A tryptophan stands out among the leucines and valines of a largely helical site on the target, a ketopantoate reductase family protein from Sodalis. The sequence used may be just one domain of it.

Target: MPSITTALWEKWILLSSLGGITCLMRGTIGQVAAAPGGEAFAHALIEEVASVAEAGGYRRRDEVIAETTSLLTQ

The starting design is a 90-residue minibinder with three helices.

Starting design: SLEAARERAASIRFFKILMKVFFQAVETGDVDSEEFDEDLKEAYELMARRFEFEGFEVNSKKTFVKNMKSEIKDAADEIRELMREHEENS

Here is the predicted structure of the unmutated complex.
């Protein structure tokens, strides 16, 4: 089981990316990925959220990033 | 380009605001302060432009604040429960 600190950061990554997108846009998450340039846009947001976490001391895990990417691009 | 750099900076600030309010919610268990609402409104203003620039329709600021608070509260409650369980098992 990951540490409490790791769980905190991983929850925040998902909340701020997927949660932030779904709360902000009118439409479905699938509409982002399906739009022209939408996958590139989603990847940019994921990199930005990951960079914020890294600046705060969290080293990204490839598994967490891959899971978040999958959820944002389905 | 200069526009791309501005969009990245705005998104970074959006995520930093969400980090601030989420960590506050984890620490206190509370999402109902006036500062919390003001922070979420600022976050909306930073990111809504980027979504509109990309061609997406966005929710109203009021709807975003309402729904984002609910999401933050739910996520913070999960972490607070995990912290409580960790303390009990320590």
């Amino acid at each position: 089981m990951p540490s409490i600190t790791t769980a905190l950061w991983e929850k925040w990554i998902l909340l701020s990316s997927l949660g932030g997108i779904t709360c902000l846009m009118r439409g479905t998450i699938g509409q982002v990925a399906a739009a022209p340039g939408g996958e590139a846009f989603a990847h940019a947001l994921i990199e930005e959220v990951a960079s914020v976490a890294e600046a705060g001391g969290y080293r990204r895990r490839d598994e967490v990033i891959a899971e978040t990417t999958s959820l944002l691009t389905q | 380009s200069l526009e791309a750099a501005r969009e990245r900076a705005a998104s970074i600030r959006f995520f930093k605001i969400l980090m601030k309010v989420f960590f506050q919610a984890v620490e206190t268990g509370d999402v109902d302060s006036e500062e919390f609402d003001e922070d979420l409104k600022e976050a909306y203003e930073l990111m809504a432009r980027r979504f509109e620039f990309e061609g997406f329709e966005v929710n109203s600021k009021k709807t975003f604040v309402k729904n984002m608070k609910s999401e933050i509260k739910d996520a913070a409650d999960e972490i607070r429960e995990l912290m409580r369980e960790h303390e009990e098992n320590s």

Every structure and binding outcome described here comes from computational prediction, not experiment.

Binder helix 1 runs past target Leu8, Trp12, Glu48 and Val52. Helix 2 and the following loop cover target Leu24 and Phe41, while helix 3 extends from target Cys23 to Ile4. Each trial mutates the running best, initially the starting design.

## Trial 1: positions 22 and 56

Next to the running best, the F22Y+F56W variant is predicted to bind about equally well. In binder helix 1, Tyr22 keeps the phenylalanine's contacts with target Leu8, Lys11, Trp12 and Leu15, adding a hydrogen bond to the Leu8 backbone. In the binder loop, Trp56 still touches target Val32 and Phe41 but trades Ala35 for Gly38. Both sites appear to accept another aromatic ring. Neither mutation is kept.

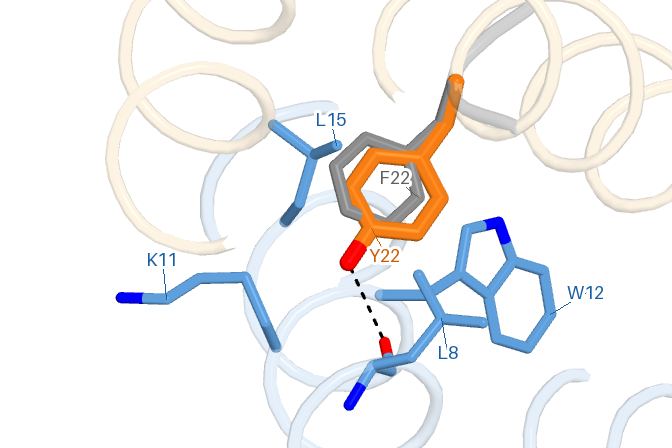
F22Y beside target Leu8, Lys11, Trp12 and Leu15, with the old side chain gray, the new one orange and target residues blue. Only one of the repeated predictions is pictured each time, with dashes for its possible hydrogen bonds; the discussion ignores those that don't recur across predictions.

## Trial 2: position 19

The predicted verdict on M19R is improved binding. Like methionine, this helix 1 arginine lies against target Trp9, Trp12 and Val52, but it also hydrogen-bonds to the Val52 backbone. Its long aliphatic stem probably preserves the packing while its tip supplies a polar anchor. M19R enters the running best.

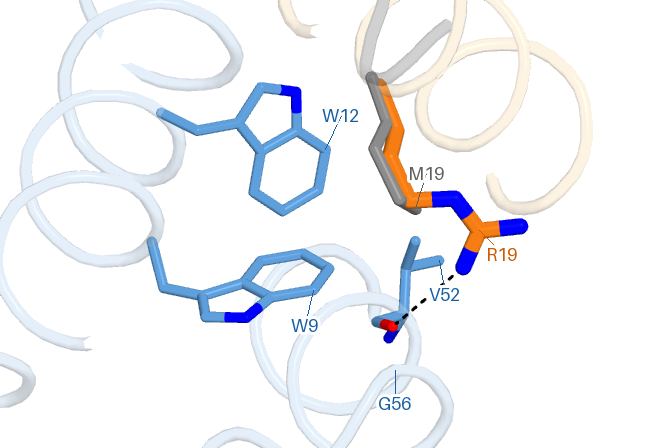
M19R with target Trp9, Trp12, Val52 and Gly56.

## Trial 3: positions 16 and 68

For K16A+M68F, the computed call is worse. Shortening binder Lys16 in helix 1 removes its contact with target Val52, and binder Arg19 stops packing there too. In helix 3, Phe68 meets the same target residues as methionine: Leu15, Gly19, Gly20 and Cys23. Either lost cover on Val52 or a rigid ring against the glycines could be responsible. The pair is dropped.

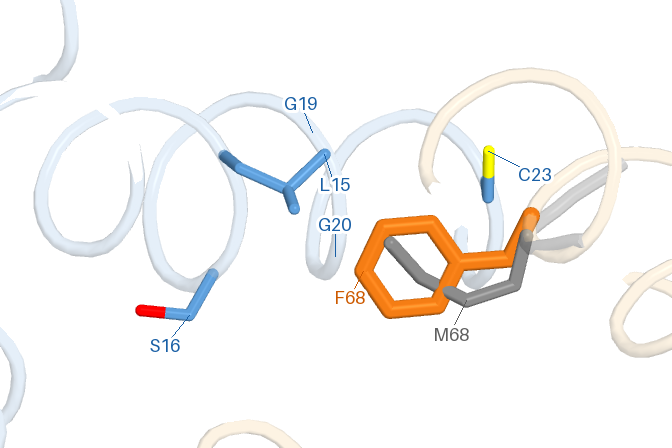
M68F with target Leu15, Ser16, Gly19, Gly20 and Cys23.

## Trial 4: positions 15 and 90

The binder is changed by F15M+S90N, and the model predicts impaired binding. Binder Phe15, in helix 1, spans target Trp12, Ser16, Glu48, Val49 and Val52. Methionine gains Leu45 and a backbone hydrogen bond to Trp12, but loses Ser16 and Val52. Binder residue 90, at the chain's end, has no steady contact either way, so losing the broad ring is the likelier cause. Both are discarded.

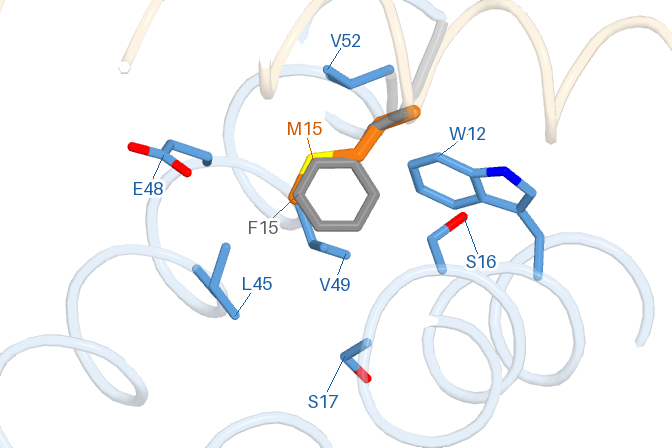
F15M with target Trp12, Ser16, Leu45, Glu48, Val49 and Val52.

## Trial 5: positions 79 and 86

Compared with the running best, I79V+H86T is expected to bind about as well. In binder helix 3, the shorter Val79 keeps target Leu8 and Lys11 but no longer reaches Ala7. Thr86 touches target Ile4 as histidine did. This end of the helix seems to tolerate smaller side chains, but neither is adopted.

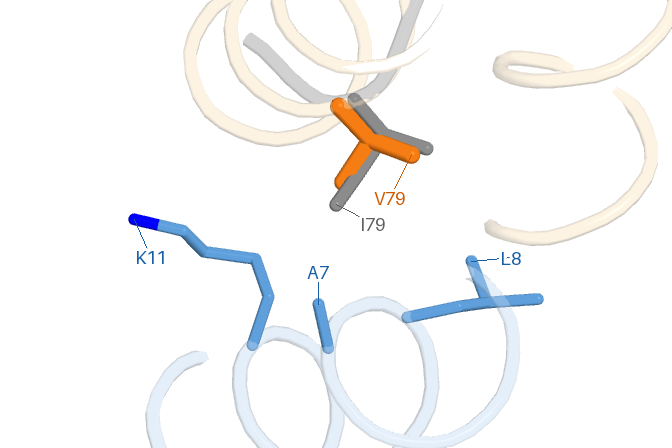
I79V with target Ala7, Leu8 and Lys11.

## Trial 6: positions 8 and 57

The modelled verdict on R8E+E57A is essentially unchanged binding. In binder helix 1, Glu8 still touches target Glu48, now bringing like charges together. In the loop, Ala57 gives up a salt bridge to target Arg26 but retains the backbone hydrogen bond. Neither original charge appears essential, perhaps because water screens these sites. The running best stands.

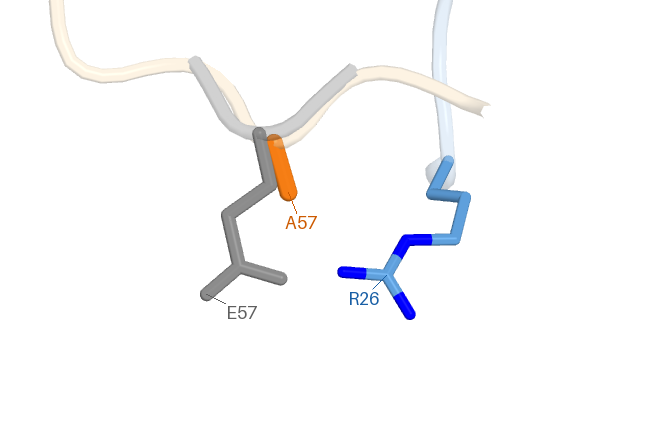
E57A with target Arg26.

## Trial 7: positions 54 and 82

For E54K+L82M, the predicted call is no real difference. Binder residue 54, in helix 2, rests on target Phe41 with either charge, suggesting that its aliphatic stem makes the contact. In helix 3, Met82 adds target Ala7 to leucine's contact with Ile4, while binder Phe56 slips off target Phe41. Neither mutation is retained.

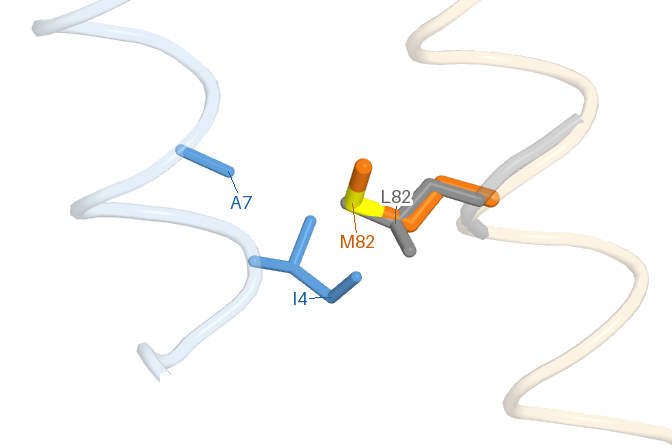
L82M with target Ile4 and Ala7.

## Trial 8: positions 26 and 79

With V26W+I79M, what follows in the model is enhanced binding. Binder Trp26, in helix 1, touches target Leu8 as valine did. Met79, in helix 3, retains target Ala7, Leu8 and Lys11. A larger ring and a more flexible chain may enclose Leu8 more snugly, though their partners are unchanged and neither mutation is tested alone. Both are carried forward.

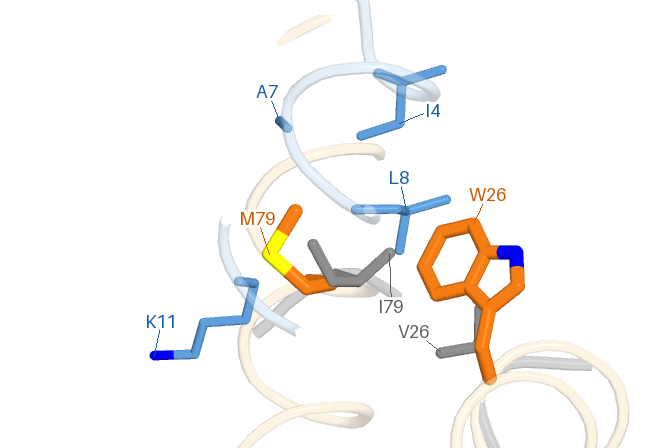
V26W and I79M with target Ile4, Ala7, Leu8 and Lys11.

## Trial 9: positions 8 and 75

Next to the running best, the R8W+A75D variant is predicted to bind less well. Binder Trp8, in helix 1, keeps the contact with target Glu48. In helix 3, Asp75 loses alanine's contact with target Lys11 and forms no salt bridge, leaving a carboxylate against target Leu15. That mismatch is a plausible cost, although the bulky tryptophan may contribute. Both are dropped.

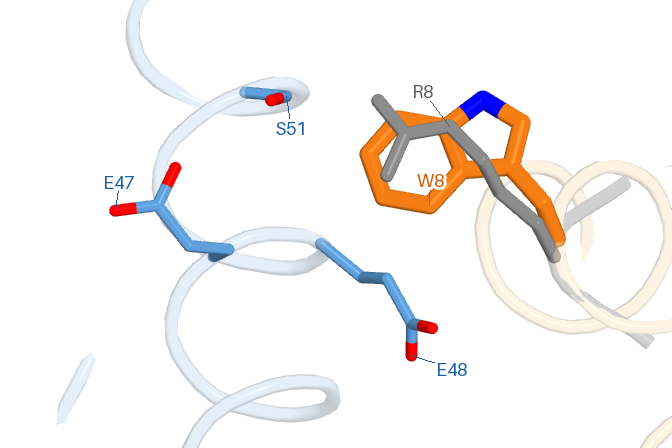
R8W with target Glu47, Glu48 and Ser51.

## Trial 10: positions 18 and 71

The computed verdict on L18G+E71N is greatly reduced binding. In binder helix 1, Gly18 preserves a backbone hydrogen bond to target Trp12 but loses leucine's packing against Ser16. Residue 71, in helix 3, only grazes the target before and after. Glycine probably leaves a cavity and loosens the helix, though its effect is not isolated. The pair is discarded.

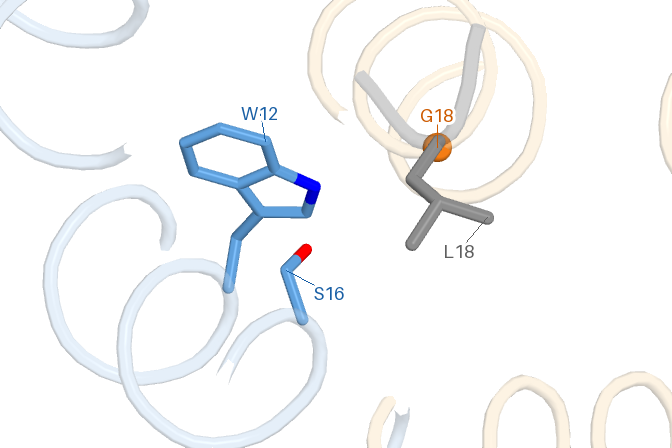
L18G with target Trp12 and Ser16.

## Trial 11: positions 11 and 22

For S11G+F22Y, both in binder helix 1, the predicted call is better. Gly11 gives up serine's hydrogen bond to target Glu48 and scarcely touches it. Tyr22 again hydrogen-bonds to the target Leu8 backbone while packing against Leu8, Trp12 and Leu15. That bond may help, but trial 1 included it without a gain, so the contacts do not settle the cause. Both mutations join the running best.

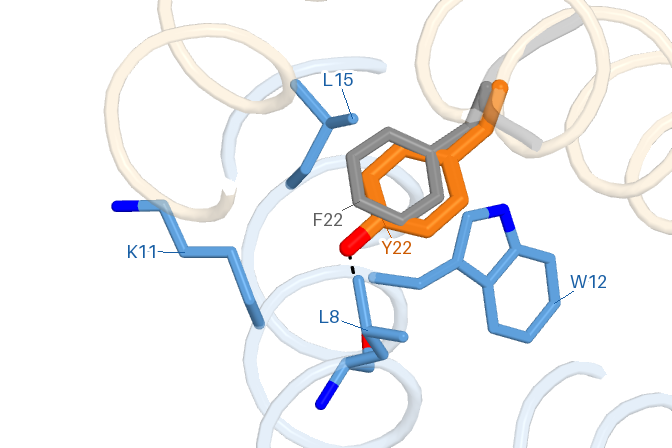
F22Y with target Leu8, Lys11, Trp12 and Leu15.

## Trial 12: positions 57 and 75

The binder is changed by E57Q+A75G, with no net effect predicted. In the loop, Gln57 loses the salt bridge to target Arg26 but keeps the backbone hydrogen bond, echoing trial 6. In helix 3, Gly75 loses target Lys11 and only brushes Leu15. This suggests that trial 9 suffered from something beyond the lost Lys11 contact. Neither is kept.

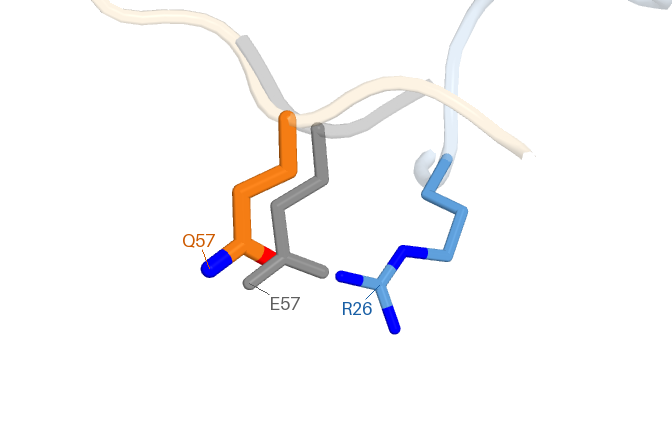
E57Q with target Arg26.

## Trial 13: positions 12 and 22

Against the running best, I12M+Y22M is expected to bind more weakly. In binder helix 1, Met12 adds target Ser51 to isoleucine's contacts with Glu48 and Val52. Met22 retains target Trp12 and Leu15 but loses both packing and hydrogen bonding to Leu8. The missing ring is the more evident loss, though either mutation could contribute. Both are dropped.

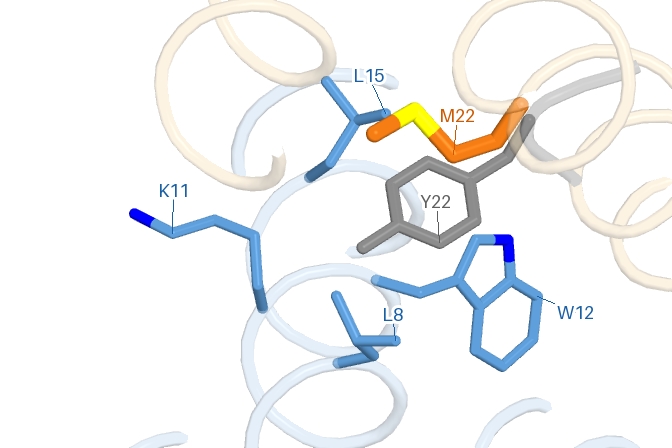
Y22M with target Leu8, Lys11, Trp12 and Leu15.

## Trial 14: positions 15 and 59

The predicted verdict on F15K+N59V is sharply reduced binding. In binder helix 1, Lys15 forms a salt bridge with target Glu48 but loses Ser16 and puts a charge among Trp12, Val49 and Val52. In the loop, Val59 loses asparagine's hydrogen bond to the target Cys23 backbone and its contact with Arg26. The salt bridge apparently cannot repay these combined costs, and the pair is discarded.

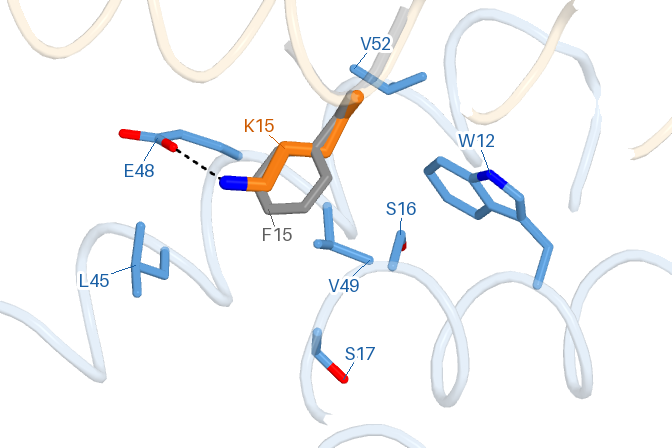
F15K with target Trp12, Ser16, Leu45, Glu48, Val49 and Val52.

## Trial 15: positions 51 and 58

For F51M+V58S, the modelled call is little difference. In binder helix 2, Met51 keeps target Leu24, Met25 and Phe41 but loses Ile21 and Leu45. In the loop, Ser58 largely gives up valine's hold on target Leu24. Binder Phe14 and Phe15 pick up Leu24 and Leu45 respectively, which may compensate. The running best is unchanged.

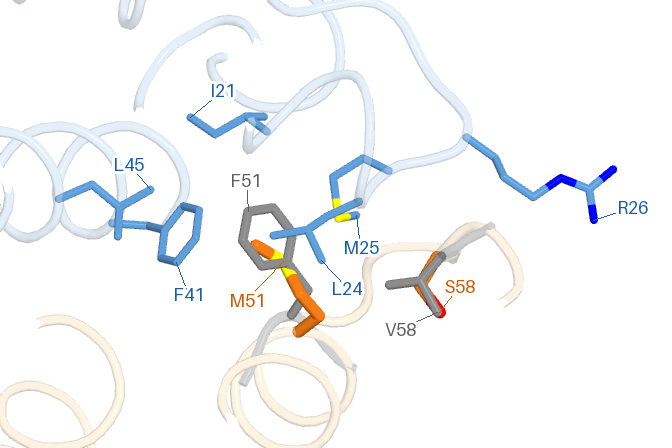
F51M and V58S with target Ile21, Leu24, Met25, Arg26, Phe41 and Leu45.

## Trial 16: positions 22 and 54

With Y22F+E54Y, the model predicts no net effect on binding. In binder helix 1, Phe22 loses the hydrogen bond but still packs against target Leu8, Trp12 and Leu15. In helix 2, Tyr54 meets target Phe41 as glutamate did. Together with trials 1 and 13, this suggests that the ring at position 22 matters more than its hydroxyl. Neither is adopted.

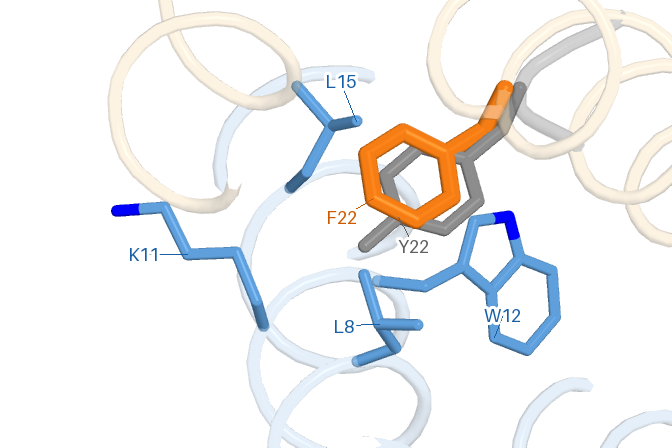
Y22F with target Leu8, Lys11, Trp12 and Leu15.

## Trial 17: positions 18 and 23

Next to the running best, the L18I+F23Y variant is predicted to bind worse. In binder helix 1, Ile18 keeps target Ser16 but loses the backbone hydrogen bond to Trp12, while residue 23 shifts from target Trp9 to Leu8. Binder Phe15 and Arg19 both lose target Val52. Isoleucine's branching or tyrosine's hydroxyl may displace the helix. Both are dropped.

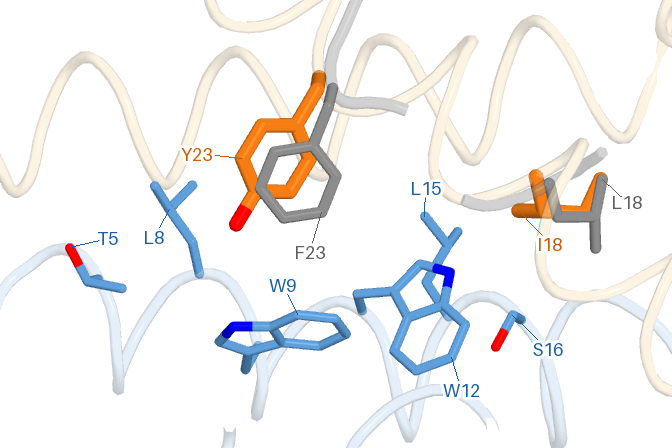
L18I and F23Y with target Thr5, Leu8, Trp9, Trp12, Leu15 and Ser16.

## What the target wants

The best design comes from trial 11 and carries S11G+M19R+F22Y+V26W+I79M. It is predicted to bind far better than the starting design, with a confidently modelled interface.

Final design: SLEAARERAAGIRFFKILRKVYFQAWETGDVDSEEFDEDLKEAYELMARRFEFEGFEVNSKKTFVKNMKSEIKDAADEMRELMREHEENS

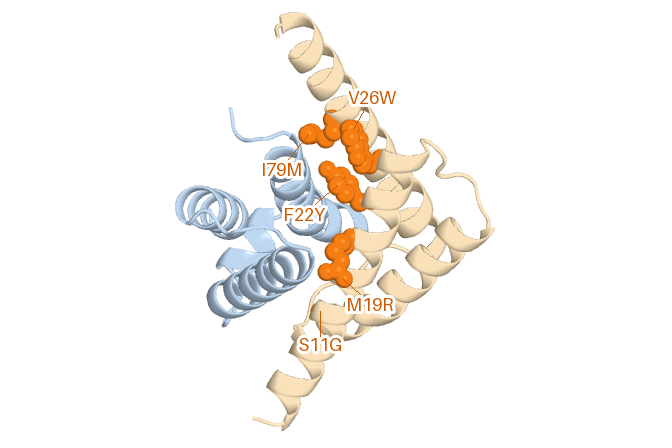
The final complex, with the target pale blue, the binder pale orange and side chains that differ from the start as orange spheres.

The predictions favor a binder whose helix 1 closely surrounds target Trp12: phenylalanine at 15, leucine at 18, an aromatic ring at 22, and arginine at 19 reaching the target Val52 backbone. Only that arginine is tested alone. Binder Trp26 and Met79 are favored as a pair around target Leu8, as is Gly11 in combination with Tyr22. Binder Lys16, Phe23, Asn59 and Met68 appear worth keeping, since each was replaced only in variants with weaker predicted binding.

Binder positions 54 and 57 seem permissive, and methionine can stand in for phenylalanine at 51. The predictions discourage removing the rings at 15 and 22, shortening or reshaping Leu18, and placing charges against nonpolar surface at 15 or 75. Overall, they favor close nonpolar packing and hydrogen bonds to the target backbone over salt bridges.